Designing a minibinder against an Aerococcaceae PTS sugar transporter subunit IIA, one swap at a time

The target is the PTS sugar transporter subunit IIA from Aerococcaceae, in the stretch shown here: MLKELLITGNKQFTFNVSSFDELVDQIAKELSDEYVKGSYAKAVRAREQEFPTGLKTQNLNIGIPHTDPEHIVKPFVYFAKNESKIAIRQMGDNEPMESEYFFFLGINDSKSQVGLLSELMELFMNEDFVEKLTKAKDIEEIINAL

The starting design is a 90-residue minibinder: MKKESSKEFPDELLDDLADQAIDLIEKLRKKNKKGDKSFDKMVEKAKKEVKKALKIAKKAKKKDEKSLEKFIDVLVEVLMKVVFYLAKNQ

In silico complex, binder last:
């Protein structure tokens, strides 16, 4: 599932923004109306505020921002690496944290969310995948690590 | 074929989603080292929470998209608790 949904090609891989809101705006621009509706960026920011998606592990801090299906045109996973750490909140306890690594999820069918999140969580606990993720310079290196 | 005939979701879908969540919880338990009794207790509690959420979802008066989203949110929250424990305790 993840491999088929990953956005590839000429889409930007590395970003250099200073805030989560800026990153969301850049990702929405990259996705364009092919993948998301005009309401997407605001919805993702609002949902992250109410239900943070940060996961702080021994191996990696990561975010998995997403929103309700009504804002999604076509399903996707967009991996983004920011050159500097961005402030977010940890899921569950809402504690402050930072991350450079984000998997933006676009699911237009609620039934698929559990399966996709399941696959991602297994990958984040895989030390070999995490090492390759942190060293990757383009999306093809991530695809090859799957 | 037919589309949202009543905008309601069948109990079989709810069963399938709960089964997927339980399967992930068990996979995460297997990734943890044997002998962690605190994690084993948390896993059993998490599975009970999934079953409780499933029971509530099946009894919902209206099984529409919003009720399905609420059920999925509970499943995700339970899953994240298990992942969070693993991340803190290796």
């Amino acid at each position: 599932m993840l491999k088929e949904l990953l956005i590839t090609g000429n889409k930007q891989f590395t970003f250099n923004v200073s805030s989560f809101d800026e990153l969301v705006d850049q990702i929405a621009k990259e996705l364009s109306d092919e993948y998301v509706k005009g309401s997407y960026a605001k919805a993702v920011r609002a949902r992250e505020q109410e239900f943070p998606t940060g996961l702080k592990t021994q191996n990696l801090n990561i975010g998995i921002p997403h929103t309700d299906p009504e804002h999604i045109v076509k399903p996707f996973v967009y991996f983004a690496k920011n050159e500097s750490k961005i402030a977010i909140r940890q899921m569950g306890d809402n504690e402050p944290m930072e991350s450079e690594y984000f998997f933006f999820l676009g699911i237009n069918d609620s039934k698929s969310q559990v399966g996709l999140l399941s696959e991602l969580m297994e990958l984040f606990m895989n030390e070999d995948f995490v090492e390759k993720l942190t060293k990757a310079k383009d999306i093809e290196e991530i695809i090859n690590a799957l | 074929m037919k589309k949202e005939s009543s905008k309601e979701f069948p109990d079989e879908l709810l069963d399938d989603l709960a089964d997927q969540a339980i399967d992930l919880i068990e996979k995460l338990r297997k990734k943890n080292k044997k002998g962690d009794k605190s994690f084993d207790k948390m896993v059993e509690k998490a599975k009970k929470e999934v079953k409780k959420a499933l029971k509530i979802a099946k009894k919902a008066k209206k099984k529409d998209e919003k009720s399905l989203e609420k059920f999925i949110d509970v499943l995700v929250e339970v899953l994240m608790k298990v992942v969070f424990y693993l991340a803190k305790n290796q």

Every structure, contact and outcome below comes from computation; nothing here has been measured in a lab.

Round 1 tries L68Q, in the first half of the binder's third helix. The model finds no dependable placement for the starting design, so L68 has no contact that can be named. The swap is predicted to impair binding, and the starting design stays the best so far. Q68 has no dependable placement either, so the contacts don't explain the result.

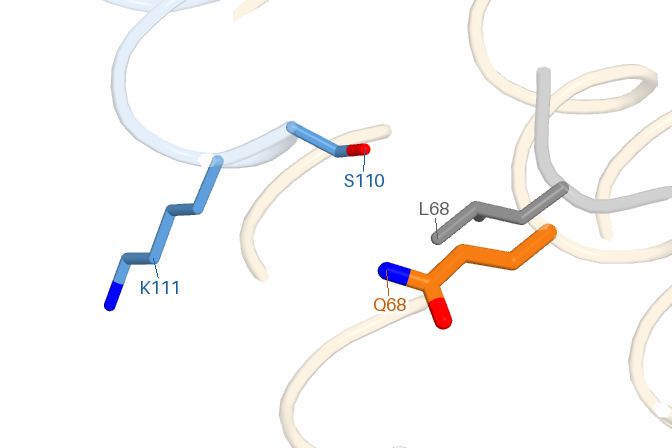
L68Q in close-up, with the old side chain in gray, the new one in orange and the target's S110 and K111 in blue. These views use one predicted model apiece and draw its polar contacts as dashes; the description keeps to bonds found in a majority of the models.

Round 2 returns to the starting design with two swaps in helix 3: E65V near its beginning and F84W near its end. Neither old residue has a contact that can be relied on. Together the swaps are predicted to diminish binding, so the starting design is kept again. With the pose still unsettled, nothing shows which swap matters more, or why.

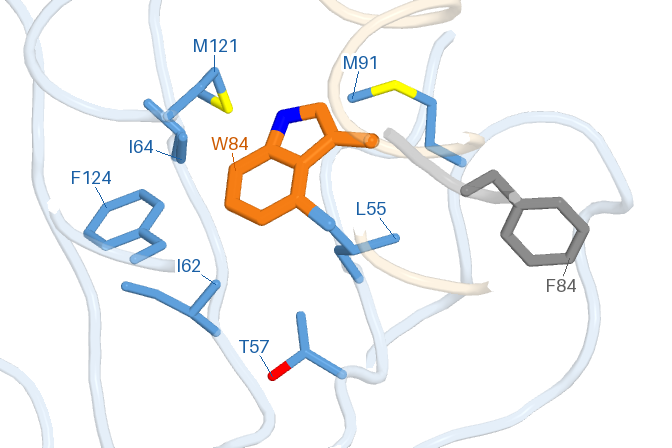
F84W in close-up, with target residues including L55, I64, M91 and F124.

Round 3 makes one swap, E77R, in the second half of helix 3. It trades a negative side chain for a longer, positive one, again from a design with no settled pose. This is predicted to improve binding, and E77R becomes the best design so far. The binder now has a placement that can be read: R77 lies against the target's F51, though close to the target's R47, which is also positive. The long side chain's contact with F51 may outweigh that repulsion.

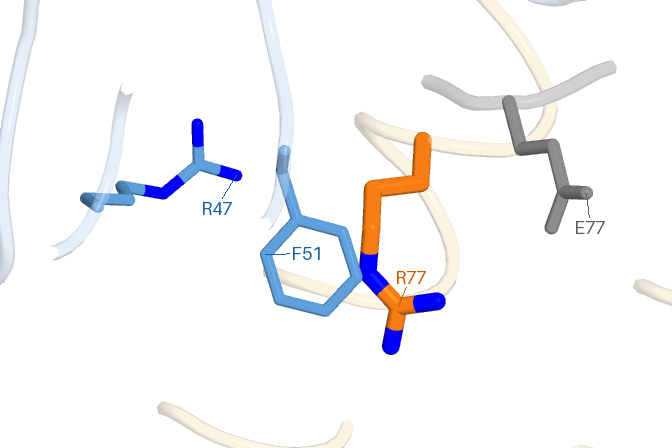
E77R in close-up, with the target's R47 and F51.

Round 4 pairs D73Y with R77M, both on helix 3. In the best design so far, D73 forms a salt bridge with the target's R47, while R77 rests on F51. The pair is predicted to impair binding and is not carried forward. The pose is lost, and with it both sets of contacts. Losing the negative charge that faces R47 probably contributes, but the two swaps can't be separated here.

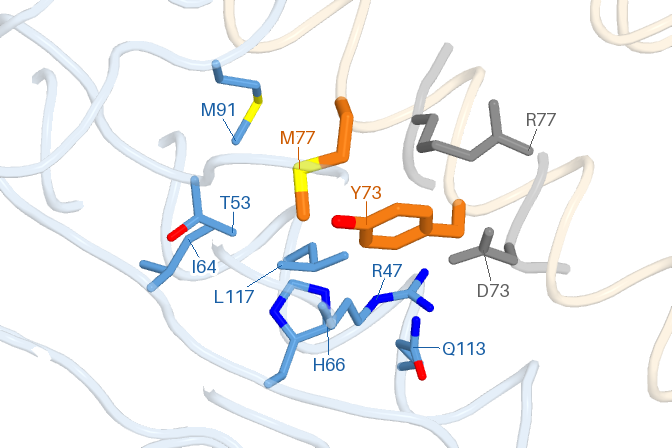
D73Y and R77M in close-up, with target residues including R47, T53, M91 and Q113.

Round 5 swaps I72Q, next to D73 on helix 3. I72 is a greasy side chain lying against the target's S110. Binding is predicted to diminish, so I72 stays. Q72 comes with no dependable pose. One likely reason is that a polar side chain buries less comfortably than isoleucine where the two proteins meet.

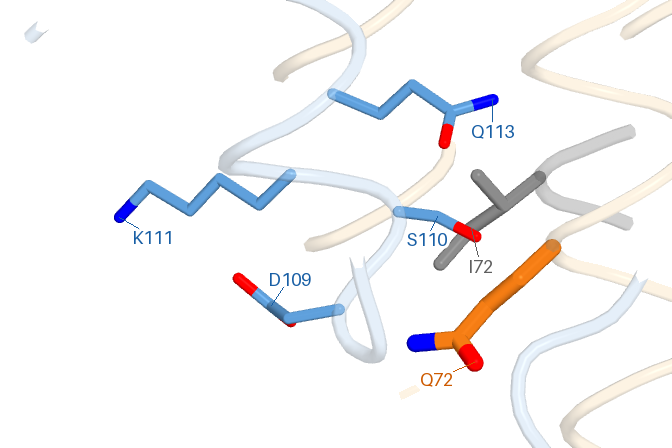
I72Q in close-up, with the target's D109, S110, K111 and Q113.

Round 6 combines L24Y, on helix 1, with D73A, on helix 3. L24 sits against the target's S118, and D73 holds its salt bridge with R47. The double swap is predicted to impair binding, and the best design so far doesn't change. No dependable contacts remain. Alanine can't pair with R47, which may be part of the cost, but the larger, more polar Y24 could matter just as much.

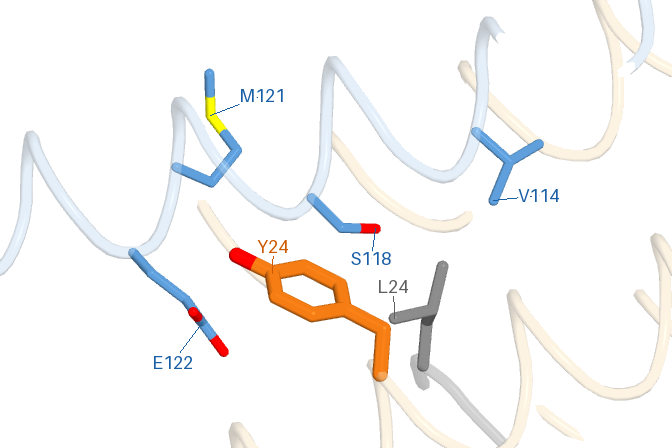
L24Y in close-up, with the target's V114, S118, M121 and E122.

Round 7 tests position 73 alone, with D73W. The old residue is the same aspartate, paired with the target's R47. This time the predicted loss of binding is large, and D73 is kept. The model no longer places the binder dependably. Tryptophan is bulky and uncharged, so it probably can't replace a small acid beside an arginine.

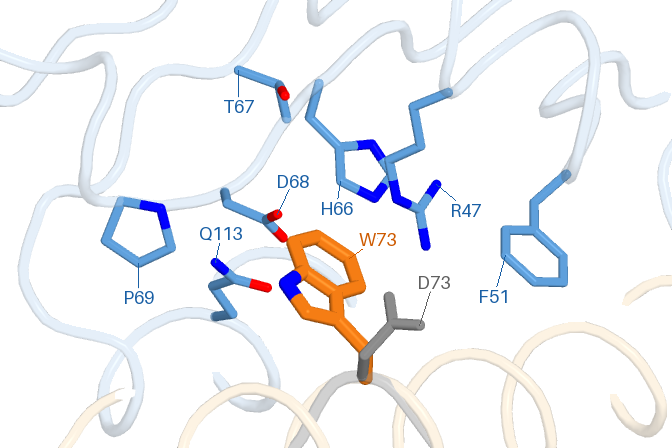
D73W laid onto the earlier design's pose, with target residues including R47, F51, D68 and Q113.

Round 8 moves to the end of helix 3 with A87F. A87 is small and only grazes the target's L55, K56 and M125. The swap is predicted to boost binding, and A87F joins E77R in the best design so far. F87 now lies against L55, T57, F124 and M125. A large aromatic side chain likely covers this mostly greasy patch far better than alanine's single methyl group.

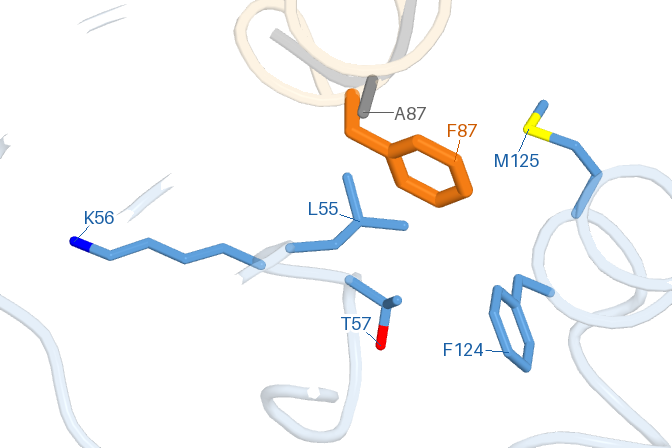
A87F in close-up, with the target's L55, K56, T57, F124 and M125.

Round 9 pairs L17E, on helix 1, with F84I, on helix 3. L17 makes only light contact with the target's K111, while F84 covers Q90, M91, G92 and D93. Predicted binding stays about level, so the pair is not adopted. E17 now rests against K111, I84 keeps only M91, and the salt bridge between D73 and R47 disappears. Gains and losses may roughly cancel, though the contacts can't prove it.

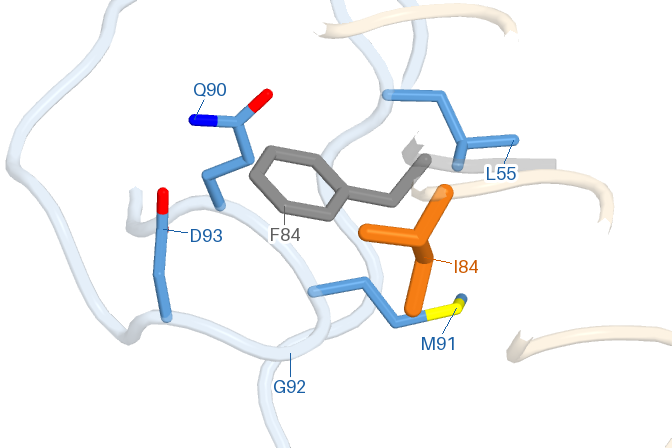
F84I in close-up, with the target's L55, Q90, M91, G92 and D93.

Round 10 swaps M80D, in the second half of helix 3. M80 reaches a largely greasy part of the target: T53, I64, H66, M91 and L117. The swap is predicted to impair binding badly, and M80 stays. D80 touches only M91. Putting a negative charge among such neighbors, with little to pair with, is the probable problem.

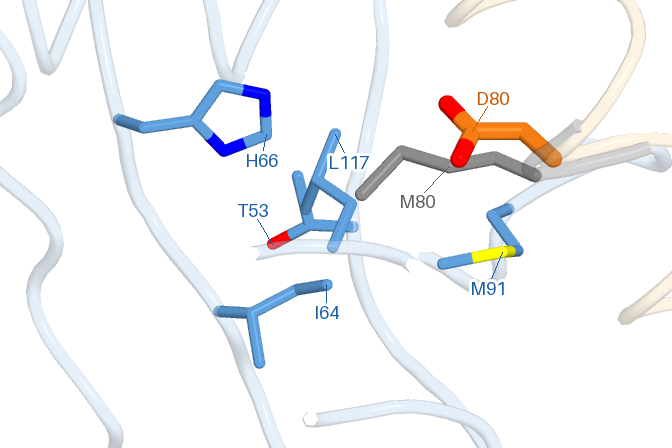
M80D in close-up, with the target's T53, I64, H66, M91 and L117.

Round 11 brings E69K and F84M together on helix 3. E69 lies against the target's P69 and near the like-charged E70, and F84 covers Q90, M91, G92 and D93. The pair is predicted to diminish binding, so both old residues remain. K69 does gain a salt bridge with the target's D68, but M84 keeps only Q90. The new charge pairing evidently doesn't make up for whatever else is lost, and this round can't say which swap costs more.

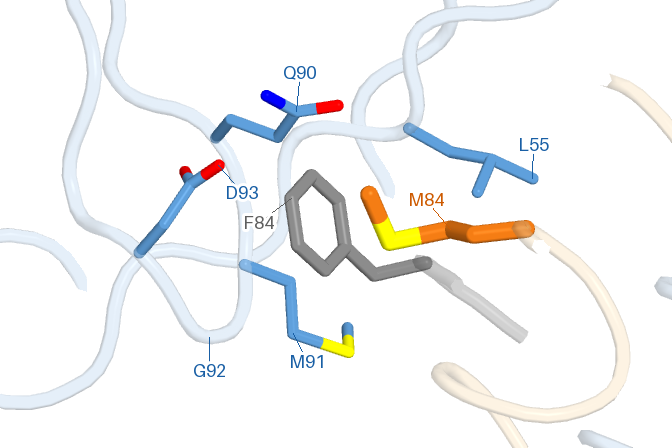
F84M in close-up, with the target's L55, Q90, M91, G92 and D93.

Round 12 pairs A21G, on helix 1, with F87P, on helix 3. A21 just grazes the target's V114, while F87 fills the patch formed by L55, T57, F124 and M125. The predicted drop in binding is large, and neither swap is kept. The pose goes too. Proline and glycine both tend to disturb helices, which may be the reason, but the two effects can't be told apart.

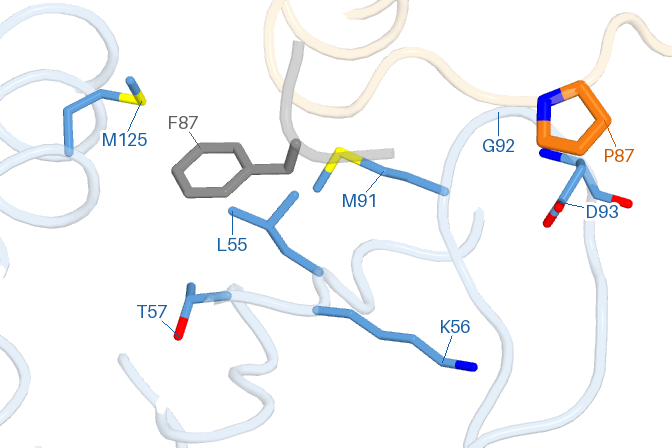
F87P laid onto the earlier design's pose, with target residues including L55, T57, M91 and M125.

Round 13 makes two swaps on helix 3, E69Q and V76S. E69 touches the target's P69 close to the acidic E70, and V76 lies against L117. Together they are predicted to improve binding, and both enter the best design so far. Q69 still touches P69, now without a negative charge near E70, and S76 forms a hydrogen bond with the target's Q113. Relief from repulsion and the new polar contact are both plausible causes; neither is isolated.

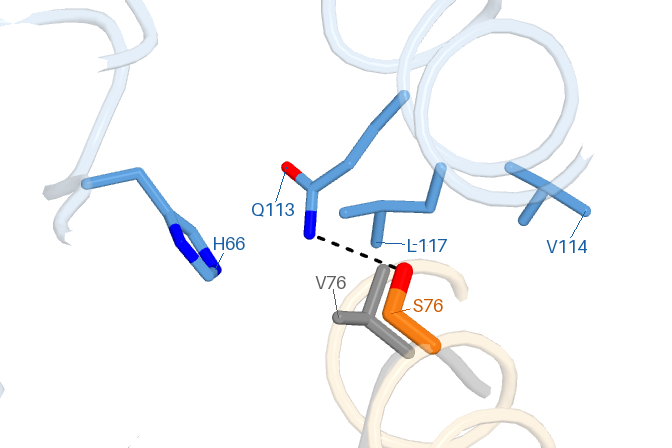
V76S in close-up, with the target's H66, Q113, V114 and L117.

Round 14 tries F84V and F87Y, a turn apart near the end of helix 3. F84 covers the target's Q90, M91, G92 and D93, and F87 covers L55, T57, F124 and M125. The pair is predicted to diminish binding sharply, so both phenylalanines stay. Y87 holds much of the old patch and even adds hydrogen bonds to the backbone of F124 and M125, while V84 still reaches Q90 and M91. The contacts don't account for so large a drop.

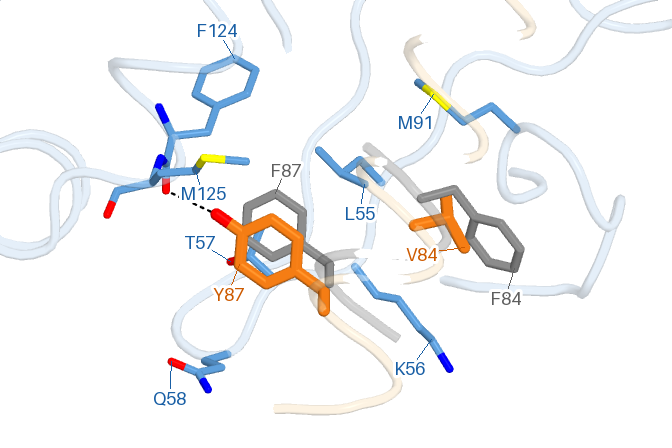
F87Y and F84V in close-up, with target residues including L55, T57, M91, F124 and M125.

Round 15 swaps K88G, close to the binder's C-terminal end. K88 forms a salt bridge with the target's D93. Removing the side chain is predicted to impair binding severely, and K88 is retained. G88 has no lasting contact with the target. The lost charge pairing is the simplest explanation, though glycine may also loosen the end of the helix.

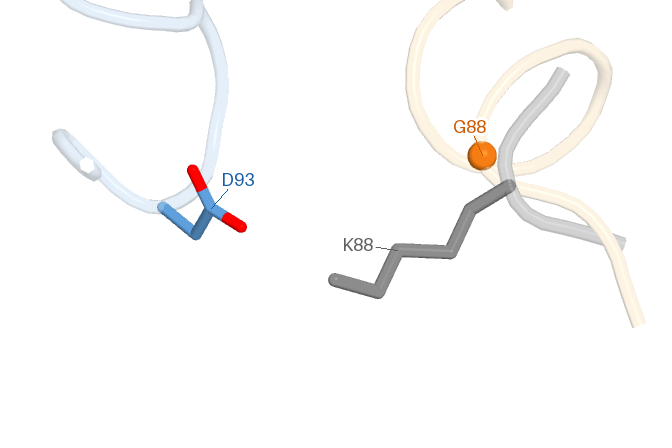
K88G in close-up, with the target's D93.

Round 16 combines L79M and V83T, one turn apart on helix 3. L79 lies against the target's S118, and V83 against L55 and M121. The pair is predicted to boost binding by a wide margin and becomes part of the best design so far. M79 now touches V114, L117 and S118, while T83 keeps both of its old neighbors. Methionine's longer, flexible side chain may explain the wider reach, but the separate share of each swap is unknown.

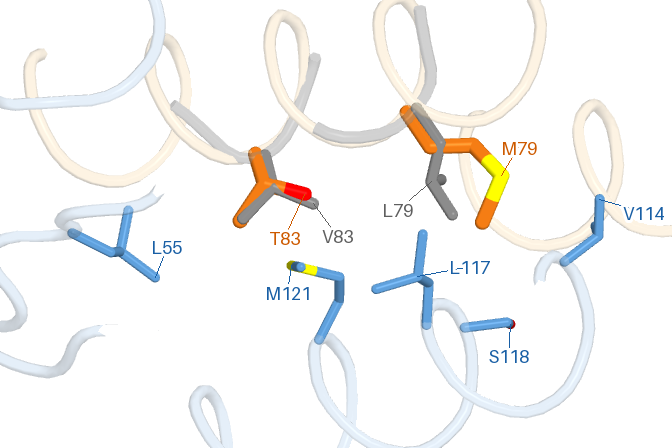
L79M and V83T in close-up, with the target's L55, V114, L117, S118 and M121.

Round 17 pairs M80F with F84H on helix 3. M80 now touches only the target's M91, and F84 covers Q90, M91, G92 and D93. Predicted binding hardly moves, so the pair is left out. F80 spreads over T53, I64, H66, M91 and L117, and H84 adds hydrogen bonds to D93 and to the backbone of M91. More contacts bring no clear gain, and the model doesn't show why.

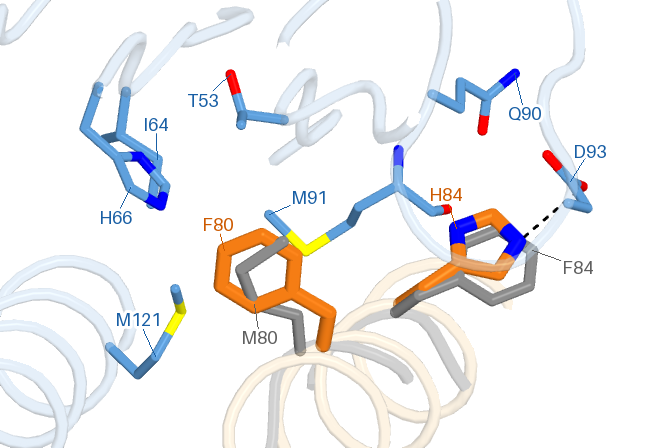
F84H and M80F in close-up, with target residues including T53, H66, Q90, M91 and D93.

Round 18 tests F84M by itself. F84 has the same four neighbors as before: the target's Q90, M91, G92 and D93. The predicted effect is close to nil, and F84 stays. M84 touches all four as well. Methionine is also large and greasy, which probably lets it stand in for the aromatic ring.

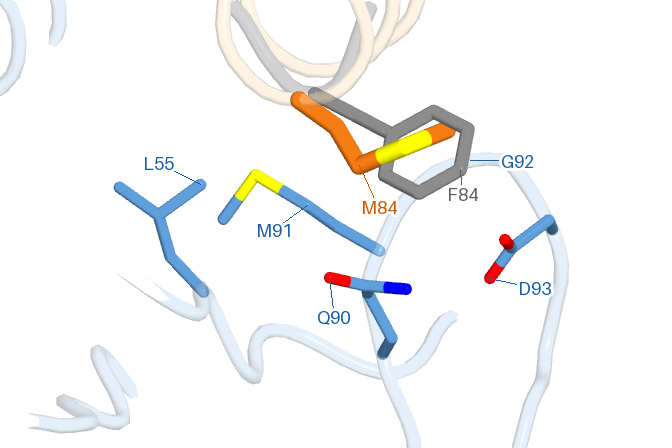
F84M alone in close-up, with the target's L55, Q90, M91, G92 and D93.

Round 19 swaps D73N, nearly the same shape without the charge. D73 pairs with the target's R47 but also sits near D68, another acid. Binding is predicted to stay about the same, so D73 is kept. N73 forms hydrogen bonds with R47, D68 and Q113. Those may offset the lost salt bridge, and the repulsion from D68 is gone too.

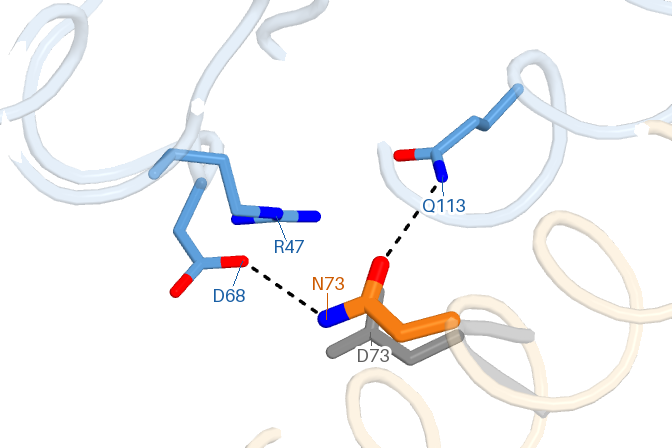
D73N in close-up, with the target's R47, D68 and Q113.

The overall best is therefore the design from round 16, which carries E77R, A87F, E69Q, V76S, L79M and V83T. It is predicted to bind far better than the starting design, and its modelled pose is a confident one: MKKESSKEFPDELLDDLADQAIDLIEKLRKKNKKGDKSFDKMVEKAKKEVKKALKIAKKAKKKDEKSLQKFIDVLSRVMMKVTFYLFKNQ

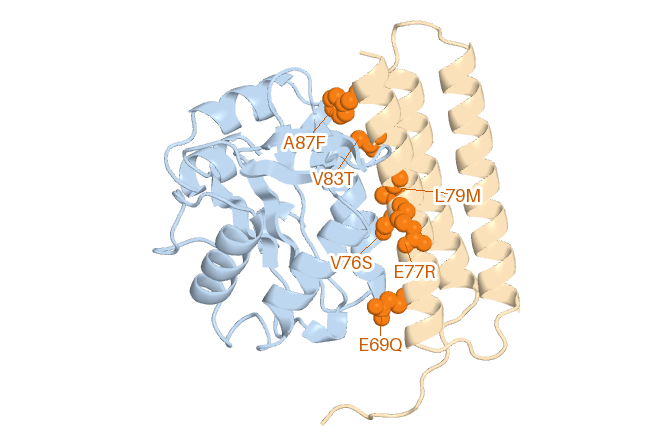
The whole final complex, with the target in pale blue, the binder in pale orange and the side chains that differ from the start as orange spheres.

What does this target want from a binder? The predictions favor a third helix that does most of the work, with helix 1 in support through L17, L24 and K27. At position 87, they favor a large aromatic side chain against the target's L55, T57, F124 and M125. Phenylalanine beats alanine there, while proline and tyrosine appear only in pairs that do badly. Position 80 wants a greasy side chain and not an acid. Position 84 is more forgiving: methionine alone matches phenylalanine.

Position 73 wants a small polar side chain that can engage R47. Aspartate and asparagine both serve, and tryptophan does not. K88 is worth keeping opposite D93, and I72 should stay greasy. R77 is favored over glutamate, despite its closeness to R47. Methionine at 79 with threonine at 83, and glutamine at 69 with serine at 76, are favored as pairs, with the credit within each pair unsettled. The things to avoid are an acid in the greasy center, bulk opposite R47, and the loss of the lysine near the end of helix 3.